# A Nanobody Against a Streptomyces Acyl Carrier Protein

A phenylalanine on a helix of the target, an acyl carrier protein from Streptomyces, sat in the middle of this binding site, ringed by side chains from a nanobody.

Target sequence: MFDEMRSQMSQTPGTENGADRIPELWAEVLGAGSDPNLGFLENGGDSFRALTLSTRIHEETGVEIDFLDILESENVHALRDLLRSAADSS

Starting nanobody: DVQLVESGGGLVQPGGSLRLSCAASGFTFSRADLGWFRQAPGKEREFIGAISARGGRTFYAVSEKGRFTISRDNSKNTLYLQMNSLRPEDTAVYYCAAYSYDSSIGEYIYYWGQGTLVTVSS

Predicted complex (target, then binder):
């Protein structure tokens, strides 16, 4: 459970690489009715929404993800994995 | 109430240039991602490019091949599209758009202008 990851003090988030924020950012961009098991495009995503999500991810994590990769994301977990992979390469 | 008003459209000859403006009001312009789209007769709306709220980063559709430049002036709440080397296939209604976070619902909301017509013809 995510709350267990926060332990007593949530100050470890500076080292979480921002991946824990991905489900929230995804929902903010695609809307509360979005399905985390469906792809970005299947949830009504488009190029503009993908650019916005890319910008928000960069603001939160410092990691730059190409909006085309966001458009092709098969679900929210694939995007989290993409962020983790991109963070390792930077 | 949000308003986006495009202007600067018109008739231009092939090879010409045109600068479109989009005047915005009713939201915090400096915090919105802004973009340009176009729709030619009988076609789906096509993304041209966008400029981010923070950092002012620009993104362009590959098809534009460096002919178009997006900029923003936050002091005037205005988004711009400079179009050069215009071709007949650039004929379309051009729309500005804003995608802005609404904290009251916790989601981003699209705002669209009503469009300005650009016709490229001899």

All structures and effects on binding described here came from computational prediction, and none from measurement at the bench. Residues are numbered sequentially along each chain, without an antibody numbering scheme.

That phenylalanine was target F48, and its neighbours were the binder's D33 in CDR1, F37 in the framework, A50 in CDR2, and A97, Y99 and Y110 in CDR3. Elsewhere, CDR3 lay along the target from E28 to A32, while CDR2 reached target L51 and E64. Each round made one swap in the best design so far and was judged against that design.

## CDR3 around the central phenylalanine

Once Y110D was introduced into CDR3, the predicted interaction with the target weakened. The tyrosine had hydrogen-bonded to target D46 and rested against F48 and R49. The aspartate variant could not be placed reliably, so the reason must be inferred: it gave up an aromatic surface and probably brought a negative charge near the acidic D46. Y110 stayed.

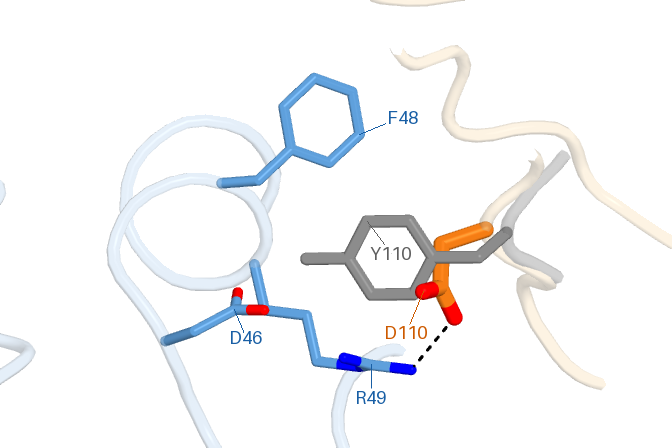
Y110D beside target D46, F48 and R49, with the old side chain in gray, the new one in orange and the target's residues in blue. In every panel, a dashed line is a polar contact in that particular model; the text goes by what most predictions agree on, which may be fewer bonds.

The consequence of A97K, also in CDR3, was weaker predicted binding. The alanine's methyl group had touched target F48, whereas the lysine variant had no dependable bound structure. A long, charged side chain plausibly fitted poorly so close to the ring, and alanine was kept.

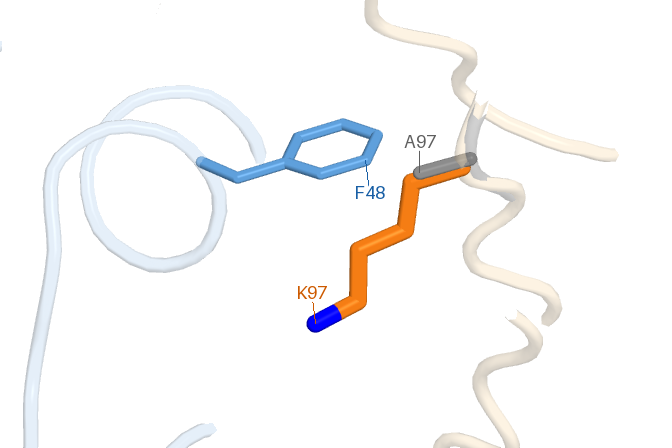
A97K near target F48, with the variant laid onto the earlier design's pose.

For A97M, the computed change in binding was a decrease. The model could not settle on how this variant bound, leaving the fate of the contact with target F48 unknown. Because methionine is uncharged and hydrophobic, the result suggested that bulk was a problem even without charge. A97 again stayed.

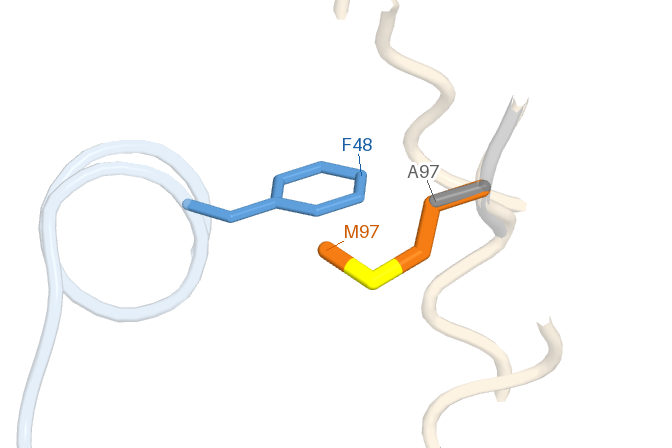
A97M near target F48, with the variant superimposed on the earlier design's pose.

Predicted affinity with Y99L improved over the best design so far. This CDR3 tyrosine had contacted target V29, F48, R49 and T52, with a hydrogen bond to the V29 backbone. Leucine let go of V29 but kept the rest. Meanwhile, binder F47 met target F48, and binder Y108 gained a backbone hydrogen bond to target R49. A smaller hydrophobic side chain may have let its neighbours settle closer, outweighing the lost bond. Y99L was carried forward.

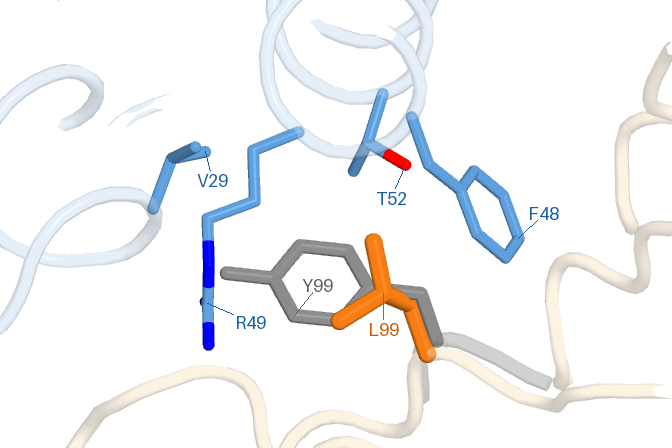
Y99L among target V29, F48, R49 and T52.

## The loops along the target's helices

Y108H yielded a binder predicted to grip the target far less firmly. The CDR3 tyrosine had lain against target E28, V29 and T52 and hydrogen-bonded to R56, while its backbone bonded to R49 and to the backbone of E28. No trustworthy arrangement emerged with histidine. Its smaller, more polar ring probably could not span these parts of the target, and even backbone bonds can depend on a side chain holding the loop in place. Y108 was retained.

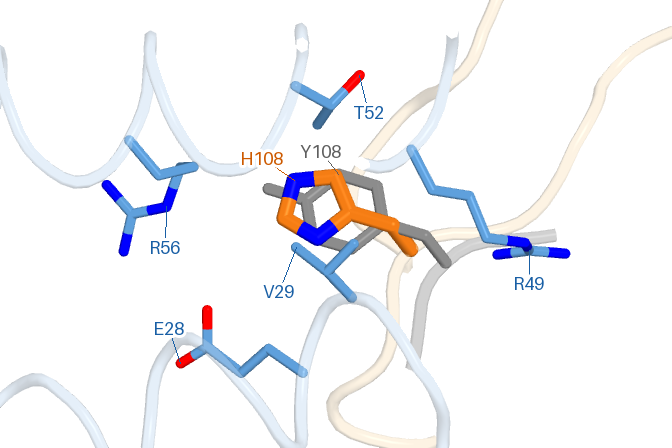
Y108H with target E28, V29, R49, T52 and R56.

Once R54P was made in CDR2, the modelled interaction strengthened. Arginine and proline both only grazed target E59, so the contacts did not explain the gain. Proline restricts the backbone and might have steadied the loop in this design, but that was conjecture. R54P joined Y99L in the best design so far.

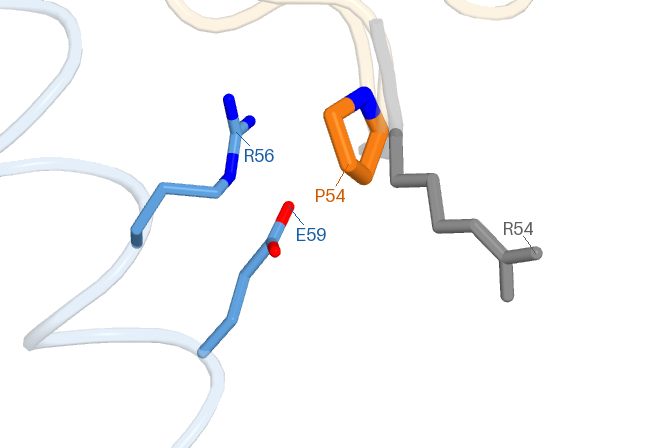
R54P near target R56 and E59.

The predicted consequence of L99D was much weaker binding. Leucine had sat against target F48, R49 and T52, and the aspartate variant lacked a credible docked position. A nearby arginine can make an acid look attractive, but stripping water from a carboxylate beside a phenyl ring probably cost more than any pairing with R49 could repay. Leucine stayed.

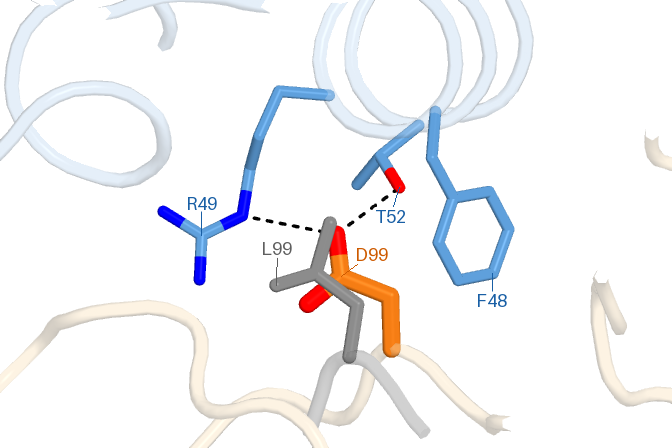
L99D beside target F48, R49 and T52.

With D33L in CDR1, computed binding decreased. Aspartate had touched target F48 and hydrogen-bonded to T52. Leucine made nonpolar contact with F48, L51 and T52 but could not form that bond. The polar interaction seemed to be worth more here than added hydrophobic surface, and D33 was kept.

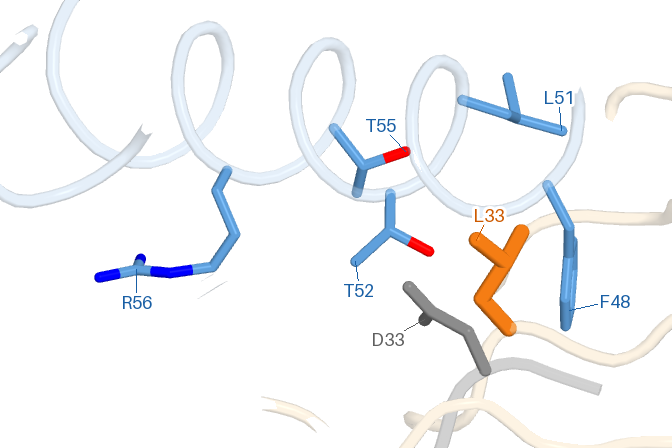
D33L with target F48, L51, T52, T55 and R56.

## CDR2 and the flanks of the site

Expected affinity after R57K showed no real departure from the best design so far. In that design, the CDR2 arginine formed a salt bridge with target E64 and a hydrogen bond to target H58. Lysine preserved only the salt bridge, which suggested that the charge pair was the important part. With nothing gained, R57 remained.

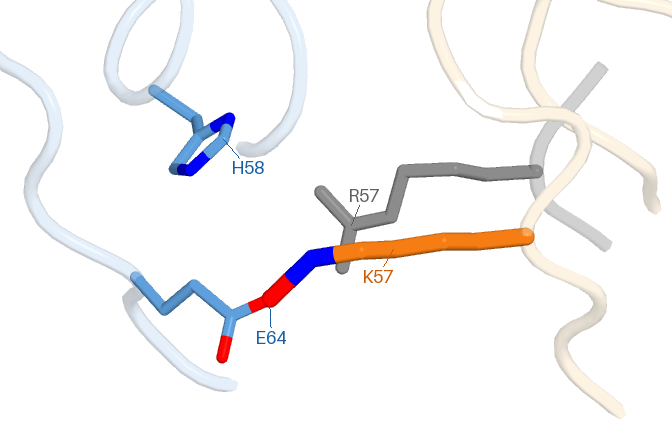
R57K beside target H58 and E64.

S52M yielded a binder predicted to hold the target far more firmly. The CDR2 serine had scarcely reached target T55, whereas methionine lay against both L51 and T55. Binder F47 also gained contact with target L51, and binder P54 with target T55. The long, flexible, nonpolar side chain probably filled space along the helix that serine had left empty. S52M was carried forward.

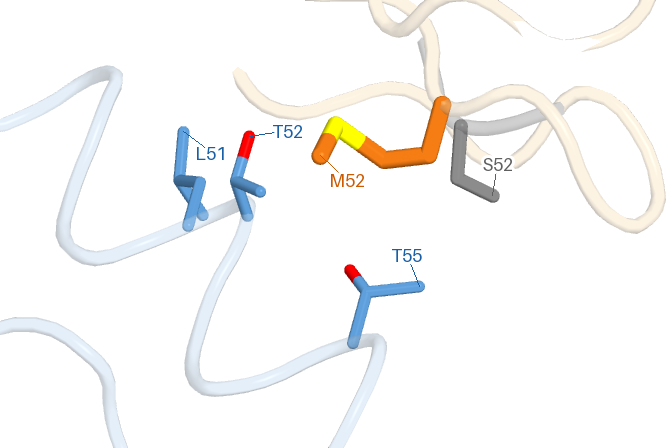
S52M alongside target L51, T52 and T55.

Once Y101L was introduced into CDR3, the predicted interaction persisted essentially unaltered. Tyrosine had leaned on target E28, which leucine only brushed. Elsewhere, binder M52 picked up target T52, while binder P54 lost target T55. Either these shifts balanced out or the ring had contributed little. The swap was not adopted.

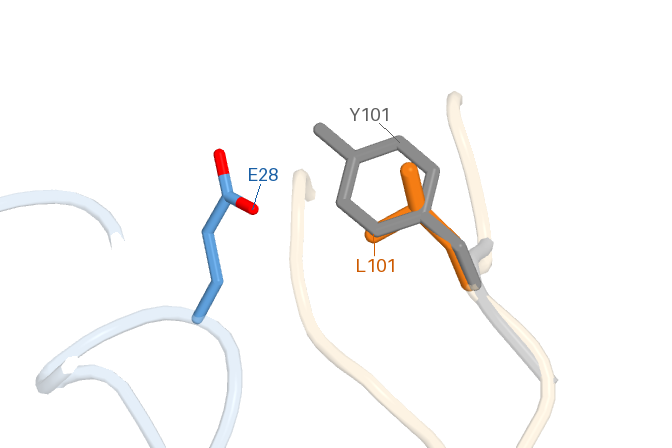
Y101L next to target E28.

## The centre and its acidic rim

The consequence of L99K was a large loss of predicted binding. Leucine now contacted target F48 and R49, and with lysine the binder's placement became uncertain. A positive charge would probably have been both shielded from water by F48 and repelled by R49. Together with L99D, this pointed to a position that disfavoured charge of either sign. L99 was kept.

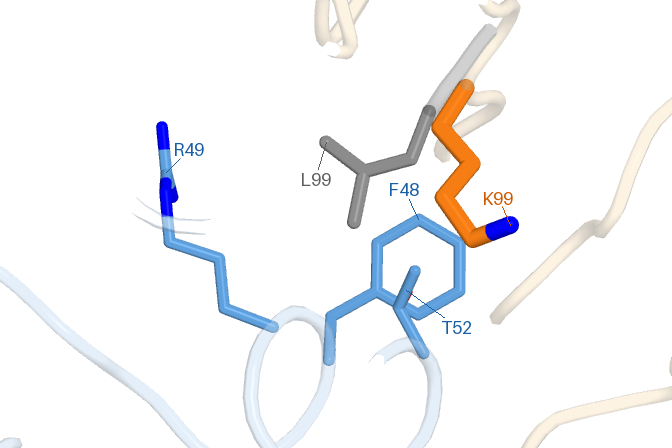
L99K among target F48, R49 and T52.

For P54R, which restored the starting residue, the computed change in binding was negligible. Proline had by now come to touch target T55 and E59, while arginine touched only E59. Binder M52 also lost target T55, and a salt bridge that had formed between binder D33 and target R56 disappeared. The contacts did not explain the even result, and proline's earlier advantage may have depended on the surrounding sequence, which now included M52. P54 stayed.

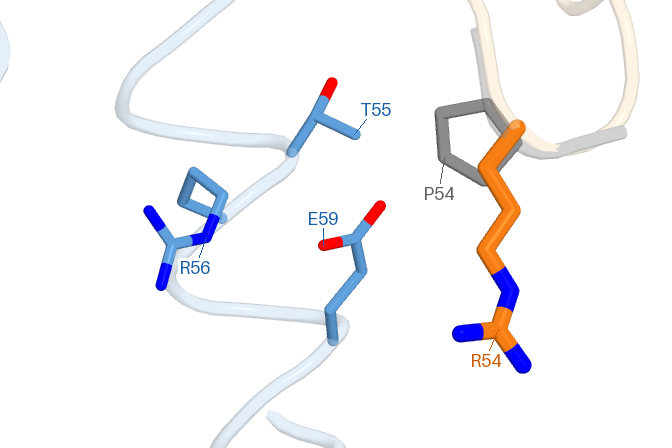
P54R with target T55, R56 and E59.

Predicted affinity with R57N declined steeply from the best design so far. Arginine had paired with target E64, and the asparagine variant gave no reliable complex. Asparagine is shorter and neutral, so, given that lysine had been tolerated, the likely requirement was a positive charge on a long side chain. R57 was retained.

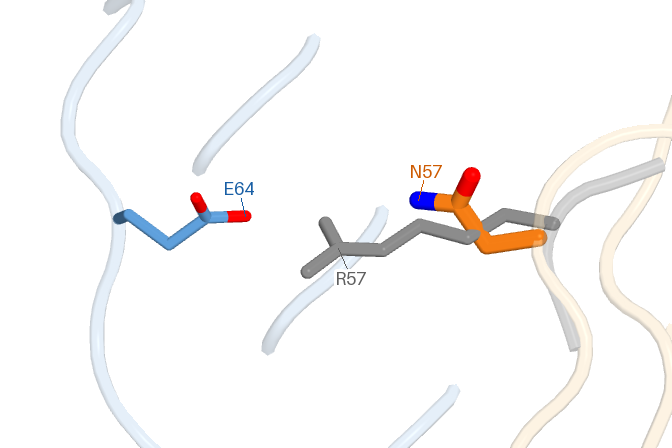
R57N near target E64, with the variant laid onto the earlier design's pose.

A97F yielded a binder expected to grip the target less firmly. Phenylalanine kept alanine's contact with target F48 and also reached target F2. Binder M52 gained target F48, binder L99 gained target T52, and the backbone of binder A53 bonded to target R56. In the framework, however, F37 lost target F48, and F47 lost target S47 and F48. The larger side chain appeared to shift the target away from the framework, in keeping with the size limit suggested by lysine and methionine. Alanine stayed.

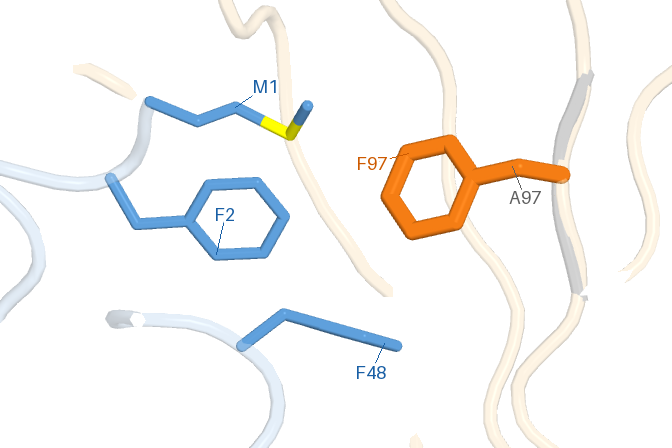
A97F with target M1, F2 and F48, with the old binder laid onto the new pose.

Once Y110R was introduced, the modelled interaction remained about as strong. Tyrosine had hydrogen-bonded to target D46 and lain against D46, F48 and R49. Arginine instead formed a salt bridge with D46, at the price of approaching the like charge of R49. The attraction plausibly offset that repulsion and the lost ring contacts, a compensation with D46 that aspartate could not offer. Y110 was kept.

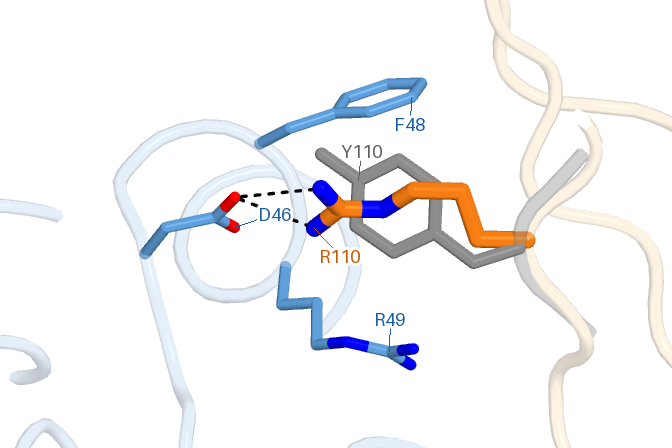
Y110R beside target D46, F48 and R49.

## The interface as a whole

The best design overall carried S52M/R54P/Y99L. It was predicted to bind far better than the start, and its interface was modelled with confidence.

Final nanobody: DVQLVESGGGLVQPGGSLRLSCAASGFTFSRADLGWFRQAPGKEREFIGAIMAPGGRTFYAVSEKGRFTISRDNSKNTLYLQMNSLRPEDTAVYYCAALSYDSSIGEYIYYWGQGTLVTVSS

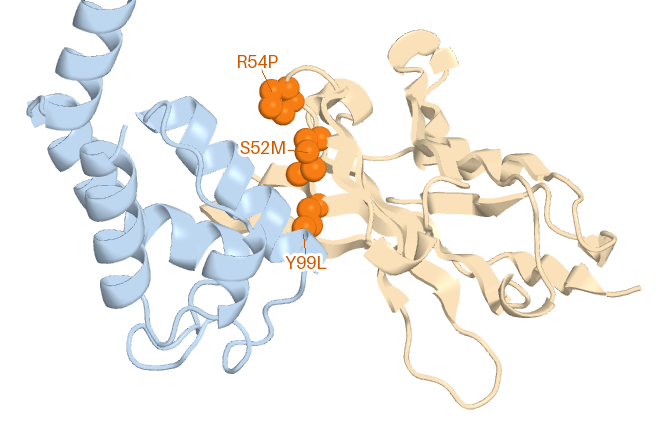
The whole final complex, with the target in pale blue, the binder in pale orange and the side chains that differ from the start as orange spheres.

The predictions favoured a snug, largely nonpolar pocket around target F48. Binder position 97 did best as alanine, with every larger residue tried faring worse. Position 99 preferred leucine to tyrosine and strongly disfavoured either charge. Binder F37, F47 and A50 also lined the pocket but were never varied. Along the same target helix, methionine at binder position 52 brought a large predicted gain while covering target L51 and T55.

Around this core, the predictions favoured matched polar partners: aspartate at binder position 33 for target T52 and R56, a long cation at 57 for target E64, tyrosine at 108 reaching from target E28 to R56, and tyrosine or arginine at 110 for target D46. Binder position 101 accepted leucine, and proline at 54 helped in only one of the two settings tested. The changes to avoid, by these predictions, were bulk at 97, charge at 99, leucine at 33, a short neutral residue at 57, histidine at 108 and an acid at 110.